# Designing a minibinder against flagellar FliJ

The target is the flagellar FliJ protein from Aquisalimonas.

Target sequence: MSRLKRLQTVEGVMGDKADRAAREFGRVQEQLQQEQQRLEQLQQFRAEYQGRLTGDASEPMDAFRLRDFNAFILRIDAAIEQQRGQIREVEQKLERARAQWNEERTRADALGKVVDQERQTEARREQKREQSQADELAARMFAHRRNRP

Starting binder: MSPSEEKQKIWPLLFRLLRKLFRLIMKLGGGGDPSETAREVFDMVEEAKRRLREAGDNEEKLEVLEKIEEALEKGMDADEIMRLMAELFDAVVS

In silico complex, binder last:
Amino acid sequence: MSRLKRLQTVEGVMGDKADRAAREFGRVQEQLQQEQQRLEQLQQFRAEYQGRLTGDASEPMDAFRLRDFNAFILRIDAAIEQQRGQIREVEQKLERARAQWNEERTRADALGKVVDQERQTEARREQKREQSQADELAARMFAHRRNRP
Amino acid sequence: MSPSEEKQKIWPLLFRLLRKLFRLIMKLGGGGDPSETAREVFDMVEEAKRRLREAGDNEEKLEVLEKIEEALEKGMDADEIMRLMAELFDAVVS
Repeated sequence: MSRLKRLQTVEGVMGDKADRAAREFGRVQEQLQQEQQRLEQLQQFRAEYQGRLTGDASEPMDAFRLRDFNAFILRIDAAIEQQRGQIREVEQKLERARAQWNEERTRADALGKVVDQERQTEARREQKREQSQADELAARMFAHRRNRP
Repeated sequence: MSPSEEKQKIWPLLFRLLRKLFRLIMKLGGGGDPSETAREVFDMVEEAKRRLREAGDNEEKLEVLEKIEEALEKGMDADEIMRLMAELFDAVVS
């Protein structure tokens, strides 16, 4: 197997790695969007829950139920803070995925240049070989013409 | 399925259910006719159970959803439904 063919095989592997890194980056972007939507849903739930408590539900007969509702709002707030932590973790994952994708793309591009250089080197070797064969043929033809009995 | 994938597929539905449960509780406490809201909750519970079974490994959420259905069928006690809503919330966010 030639050096060019070996390099082209590695180029394919590196291209596949870059493609996988790109897909992983996209997957984490979608995950971040979903986690942000979950935070929005938690915040909307909290807002509707609290809005009801400040409305007509504040009658004296509701005082006992108000304590239960206030205890639940603390659980909602804890979930919101947990979700914010989850978002921060996914943001860090996204940055790592971006960095990995940039690294793999850079490596694939660098290898592509090496493959191109080897392709040019092989083309020059072939051109030199063809020229040497033509020069040898021309020399034999000159020697034949001057051949004397 | 992983917990992350489960949350992605089911989370919006479960939060719509939680909001509808809260509205049902308010109507049971004297804020209107609960009949249409109870039907909507029942339908959403059935859909949530279907999706959770398809995702697999969701026994805690399924158990709470079954209890909610039973509470709806047995006369819709507001205090019991409130407790079950809180239990569902904890299961969803855990």

All structures and binding outcomes here are computed predictions, and none has been measured.

## 1. P12E, F15Y, F22Y

How do these three edits to the binder's first helix compare with the start?

Result: The mutant ranks lower, so the start remains the working design. Binder Phe15 packs against target Gln41, Leu42 and Phe45, whereas Tyr15 keeps only Gln41. That lost hydrophobic contact may outweigh the new hydrogen bond from binder Tyr22 to the target's Tyr49 backbone. Position 12 stays peripheral.

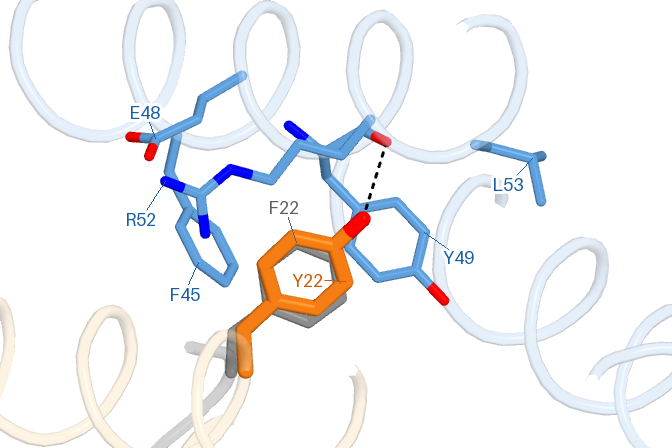
F22Y near target Tyr49 and Arg52, with the old side chain gray, the new one orange and target residues blue. The close-ups each come from a single predicted structure, whose polar contacts are dashed; the discussion ignores those that don't recur across predictions.

## 2. K7N, W11Y, M82H

What follows from editing helices 1 and 4 together?

Result: This mutant scores above the start and becomes the working design. Binder His82 hydrogen-bonds to target Tyr49, which methionine only packed against, and keeps Phe69 while losing Phe72. Binder Tyr11 trades target Leu42 for Gln41, and Asn7 makes no lasting contact. The hydrogen bond may help, but no edit is tested alone.

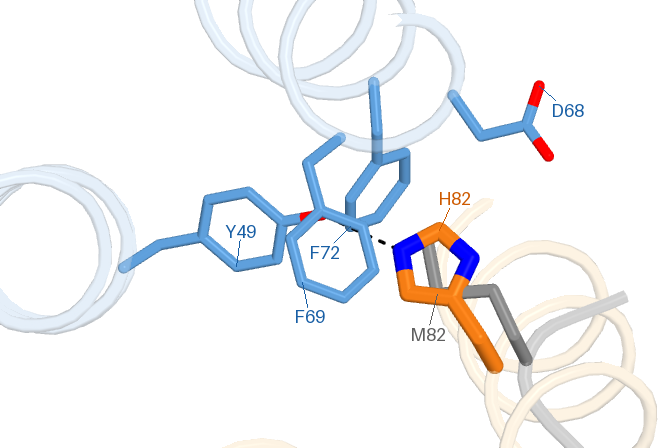
M82H among target Tyr49, Phe69 and Phe72.

## 3. L18D, F22W, I25V

How does the middle of helix 1 take these edits?

Result: The mutant ranks far lower and is dropped. No reliable bound pose emerges, so the cause is uncertain. Aspartate puts a charge where binder Leu18 meets target Phe45, and tryptophan may crowd Phe22's site by target Tyr49 and Arg52.

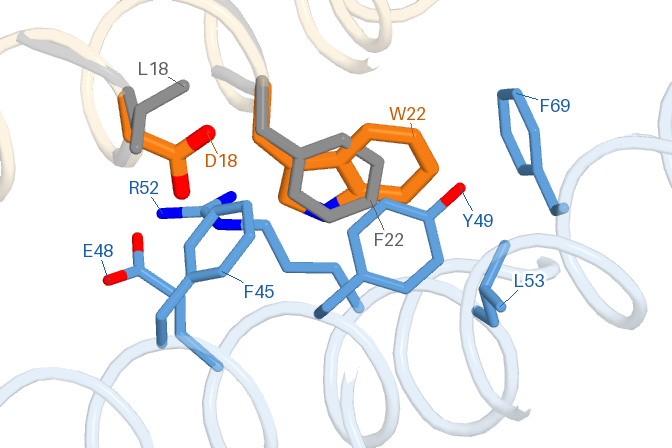
F22W and L18D overlaid on the earlier pose, near target Phe45, Tyr49 and Arg52.

## 4. A78N, D79E

What happens when two neighbors on helix 4 grow larger?

Result: The mutant ranks about level, and the working design stands. Binder Asp79's salt bridge to target Arg65 disappears, and neither new residue holds a contact. That bridge appears dispensable.

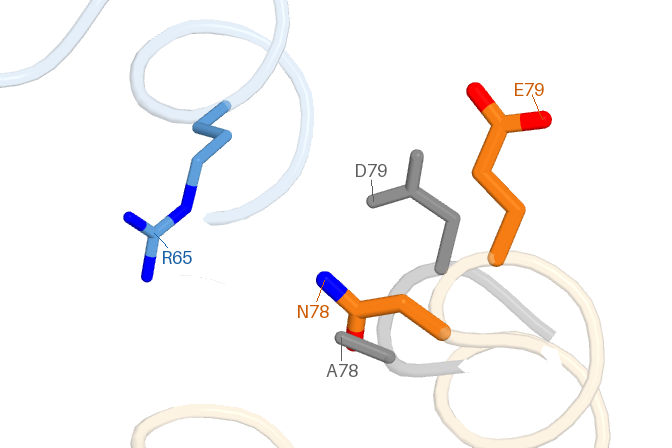
D79E and A78N beside target Arg65.

## 5. Q8Y, F15V, D79P

Where do a tyrosine, a valine and a proline leave the design?

Result: It is inferior by the score, and the edits are discarded. Binder Tyr8 adds a hydrogen bond to target Gln37, but Val15 loses the Leu42 and Phe45 contacts that phenylalanine makes, a likely cost. Pro79 gives up the bridge to target Arg65 and may also strain its helix.

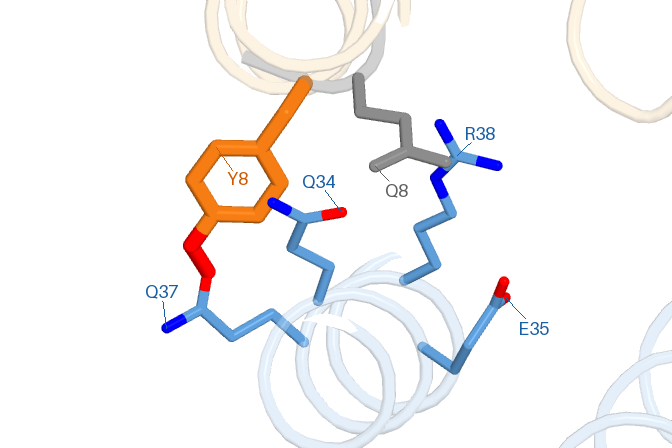
Q8Y near target Gln34 and Gln37.

## 6. Y11W, F22L

What comes of restoring tryptophan at 11 and placing leucine at 22?

Result: The mutant ranks higher and becomes the working design. Binder Trp11 still lies against target Arg38 and now hydrogen-bonds to Gln41. Binder Leu22 keeps target Tyr49, Arg52 and Leu53, exchanging Phe69 for Glu48. Either edit, or the repacking around them, could account for the gain.

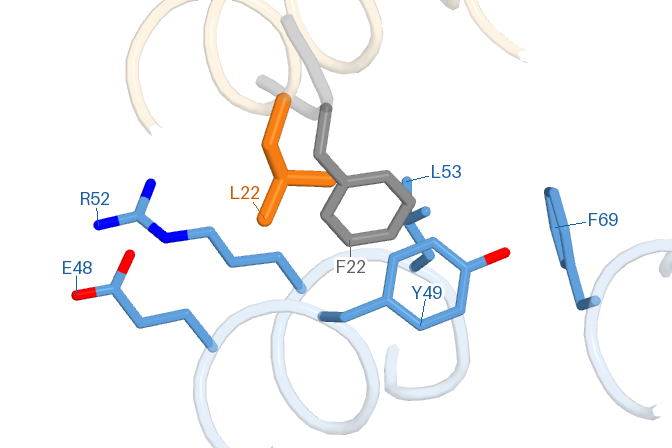
F22L among target Glu48, Tyr49, Arg52, Leu53 and Phe69.

## 7. F15H, R19A, M26F

How do these edits along one face of helix 1 fare?

Result: The mutant scores below the working design and is set aside. Binder His15 hydrogen-bonds to the target's Gln41 backbone but leaves Leu42 and Phe45, again suggesting that this patch prefers phenylalanine. Binder Ala19 forfeits arginine's bonds to target Gln44 and Glu48, and Phe26 loses methionine's contact with target Leu53.

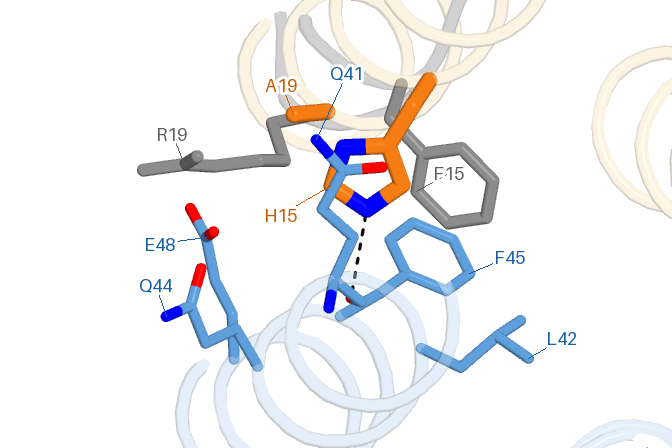
F15H and R19A near target Gln41, Leu42, Gln44, Phe45 and Glu48.

## 8. H82F, A86V

Does a more hydrophobic helix 4 change the ranking?

Result: The ranking barely moves, so neither edit is kept. Binder Phe82 lacks histidine's hydrogen bond to target Tyr49 but rests against Asp68, Phe69 and Phe72. Val86 touches target Phe72, as alanine does. Packing may compensate for the missing bond.

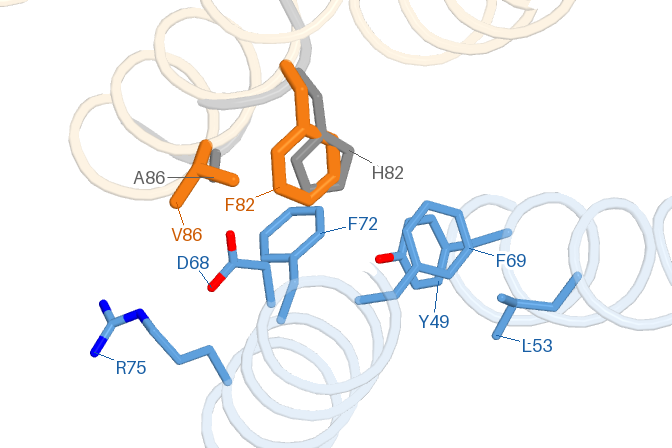
H82F and A86V near target Tyr49, Asp68, Phe69 and Phe72.

## 9. L18G, R23K, E87Q

What is the effect of one glycine and two conservative edits?

Result: The mutant ranks lower and is not kept. Glycine removes most of binder Leu18's contact with target Phe45 and tends to loosen helices, making it the likeliest cause. Binder Lys23 only grazes target Arg52, and position 87 stays clear of the target.

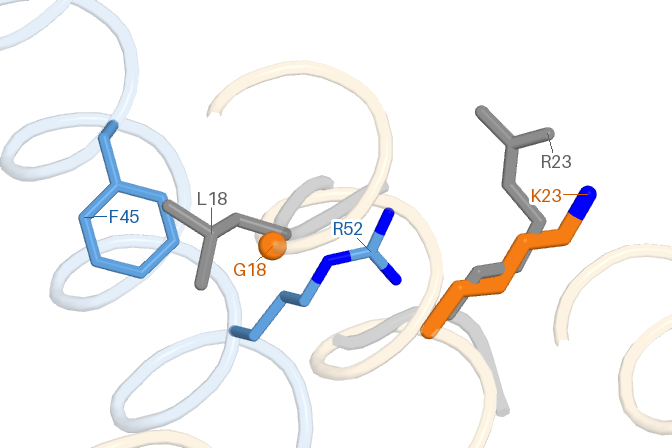
R23K and L18G near target Arg52 and Phe45.

## 10. P12T, R19A, G29I

How does the design respond to threonine, alanine and isoleucine in helix 1?

Result: The mutant is superior by the score and becomes the working design. Binder Thr12 hydrogen-bonds to target Gln41, which proline only brushes. Binder Ile29 reaches target Arg65 and Phe69, beyond glycine's range. Replacing proline and glycine may also steady the helix. The gain comes despite Ala19 losing arginine's bonds to target Gln44 and Glu48, so those seem unnecessary.

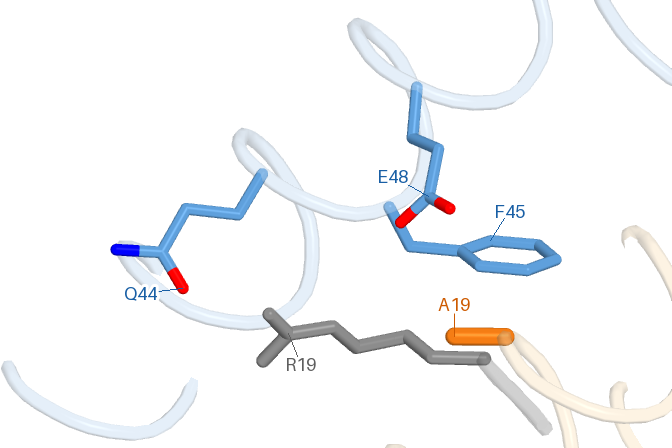
R19A beside target Gln44, Phe45 and Glu48.

## 11. W11Y, V93T

What do two hydroxyl-bearing replacements do?

Result: The mutant scores about the same, leaving the working design in place. Binder Tyr11 loses tryptophan's Leu42 contact and Gln41 hydrogen bond on the target, yet still packs against Arg38 and Gln41. Thr93, shaped like valine, keeps target Ala79.

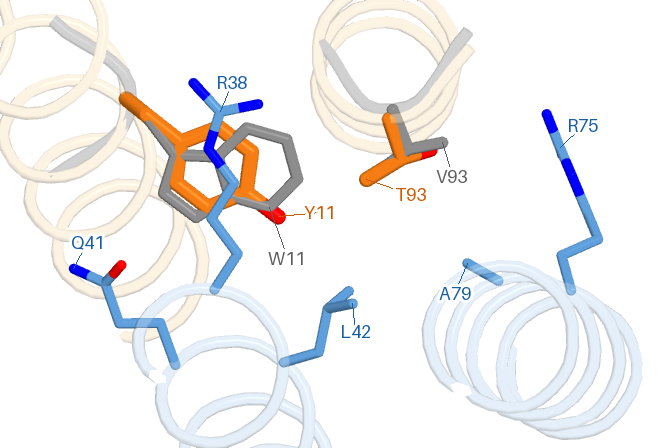
W11Y and V93T near target Arg38, Gln41, Leu42 and Ala79.

## 12. F15Y, V93A

How does adding a hydroxyl at 15 while shortening 93 compare?

Result: This mutant ranks lower and is dropped. Binder Tyr15 keeps target Gln41 and Leu42 but misses Phe45, like every replacement tried here. Ala93 also falls mostly short of target Ala79, unlike valine, so both edits may contribute.

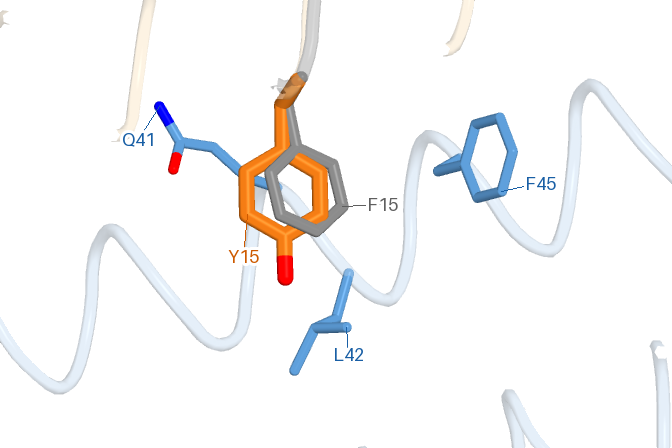
F15Y against target Gln41, Leu42 and Phe45.

## 13. R23F, M26Q, I29L

What happens when the far end of helix 1 is edited?

Result: The ranking is essentially unchanged, and nothing carries forward. Binder Phe23 removes a positive charge near target Arg52, while Gln26 hydrogen-bonds to that arginine but loses methionine's contact with Phe69. These effects may cancel. Binder Leu29 meets target Arg65 and Phe69, just as isoleucine does.

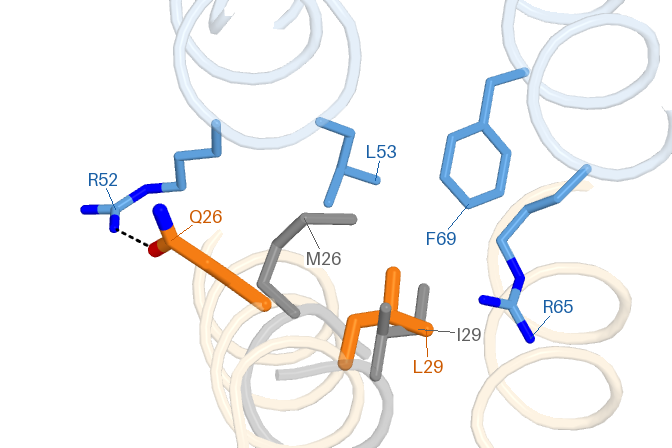
M26Q and I29L near target Arg52, Arg65 and Phe69.

## 14. W11F, R16K, R53K

Do a smaller ring and two lysines matter?

Result: The mutant scores level with the working design, which stays. Binder Phe11 cannot make tryptophan's hydrogen bond but still covers target Arg38 and Gln41, suggesting that an aromatic ring suffices. Binder positions 16 and 53 make no stable contact before or after.

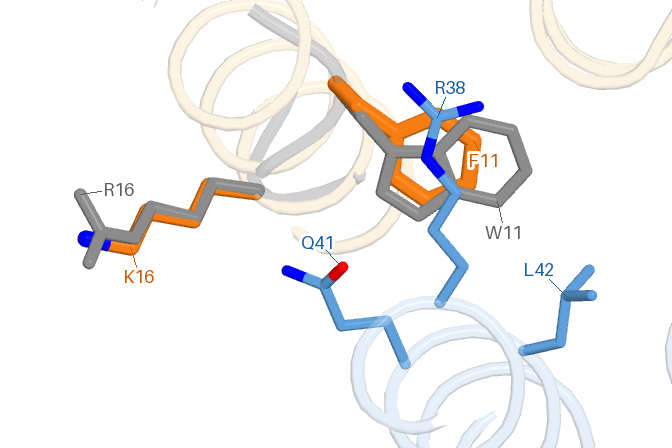
W11F and R16K, with target Arg38, Gln41 and Leu42.

## 15. R23F, I29V

How does phenylalanine at 23 fare alongside valine at 29?

Result: The two designs rank about equally, so the edits are not adopted. Binder Phe23 lies against target Arg52 without arginine's like charge, again with no evident gain. Binder Val29 keeps target Arg65 and exchanges Phe69 for Met61.

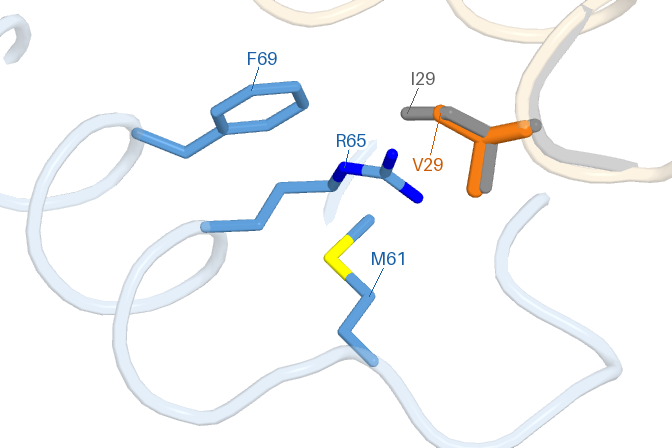
I29V among target Met61, Arg65 and Phe69.

## 16. S4A, W11F, L22F

What follows from an alanine and two phenylalanines in helix 1?

Result: There is no clear change in rank, and the working design holds. Binder Ala4 and Phe11 give up hydrogen bonds to target Gln34 and Gln41, respectively. Binder Phe22 keeps target Tyr49 and Arg52, trading leucine's Glu48 contact for Leu53 and Phe69. Both side chains seem to fit.

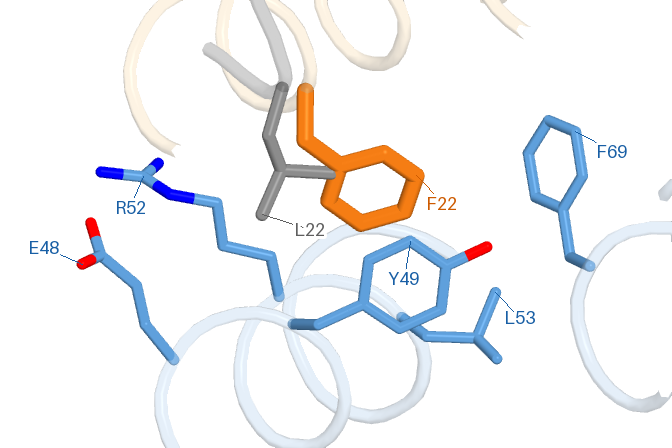
L22F among target Glu48, Tyr49, Arg52, Leu53 and Phe69.

## 17. L18M, A19V, R23I

How do three hydrophobic replacements compare?

Result: The mutant ranks about the same and is not carried forward. Binder Met18 preserves leucine's packing on target Phe45, Val19 adds contact with Phe45 and Glu48, and Ile23 stays against Arg52. Binder Phe15 loses target Gln41, but the contacts do not clearly explain why the added packing brings no gain.

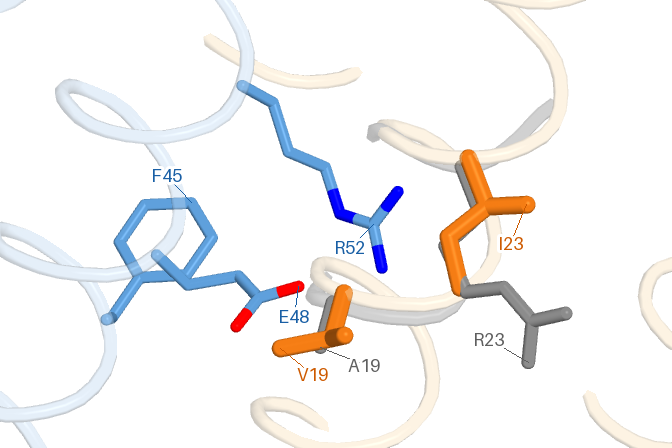
A19V and R23I near target Phe45, Glu48 and Arg52.

## 18. Q8T, T12Q

What if glutamine and threonine trade places?

Result: The mutant scores on a par with the working design, which is retained. Binder Thr8 loses glutamine's hydrogen bond to target Arg38, and Gln12 packs against target Gln41 without threonine's bond. Neither bond appears essential.

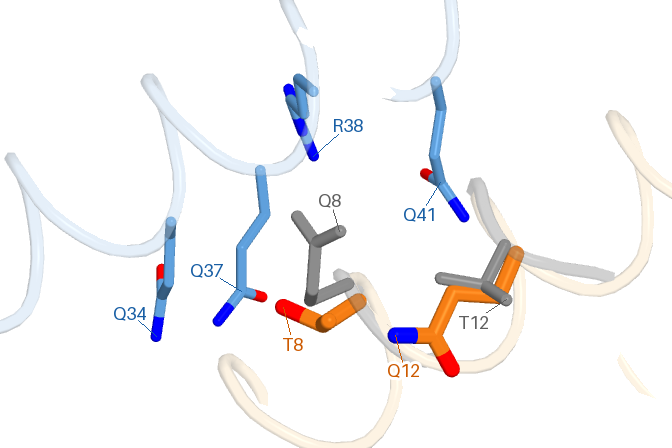
Q8T and T12Q near target Gln34, Gln37, Arg38 and Gln41.

## The final design

The best design is mutant 10, which ranks far higher than the start and has a confidently predicted interface. It carries K7N, P12T, R19A, F22L, G29I and M82H.

Final binder: MSPSEENQKIWTLLFRLLAKLLRLIMKLIGGGDPSETAREVFDMVEEAKRRLREAGDNEEKLEVLEKIEEALEKGMDADEIHRLMAELFDAVVS

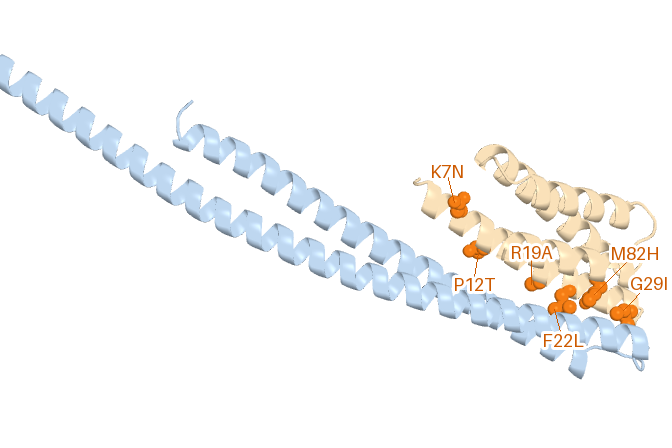
The final complex, with the target pale blue, the binder pale orange and side chains that differ from the start as orange spheres.

## What this target wants from a binder

The predictions favor hydrophobic cover for target Leu42 and Phe45, with phenylalanine at binder position 15 and leucine or methionine at 18. On helix 4, binder Phe89 spans target Leu42, Phe45, Phe72, Ile76 and Ala79, and Asp90 pairs with target Arg75, though neither binder residue is ever edited.

Around this core, they favor an aromatic ring at 11 against target Arg38, leucine or phenylalanine at 22 against Tyr49 and Arg52, and a branched hydrophobic residue at 29 near Arg65. Histidine or phenylalanine suits 82 beside target Phe69, and valine or threonine suits 93 beside Ala79. Polar bonds from binder positions 4, 8, 12, 19 and 79 appear optional, and 23 accepts several side chains.

The predictions argue against replacing Phe15 with tyrosine, histidine or valine, and against aspartate or glycine at 18. Every such mutant ranks lower, although each also carries other edits.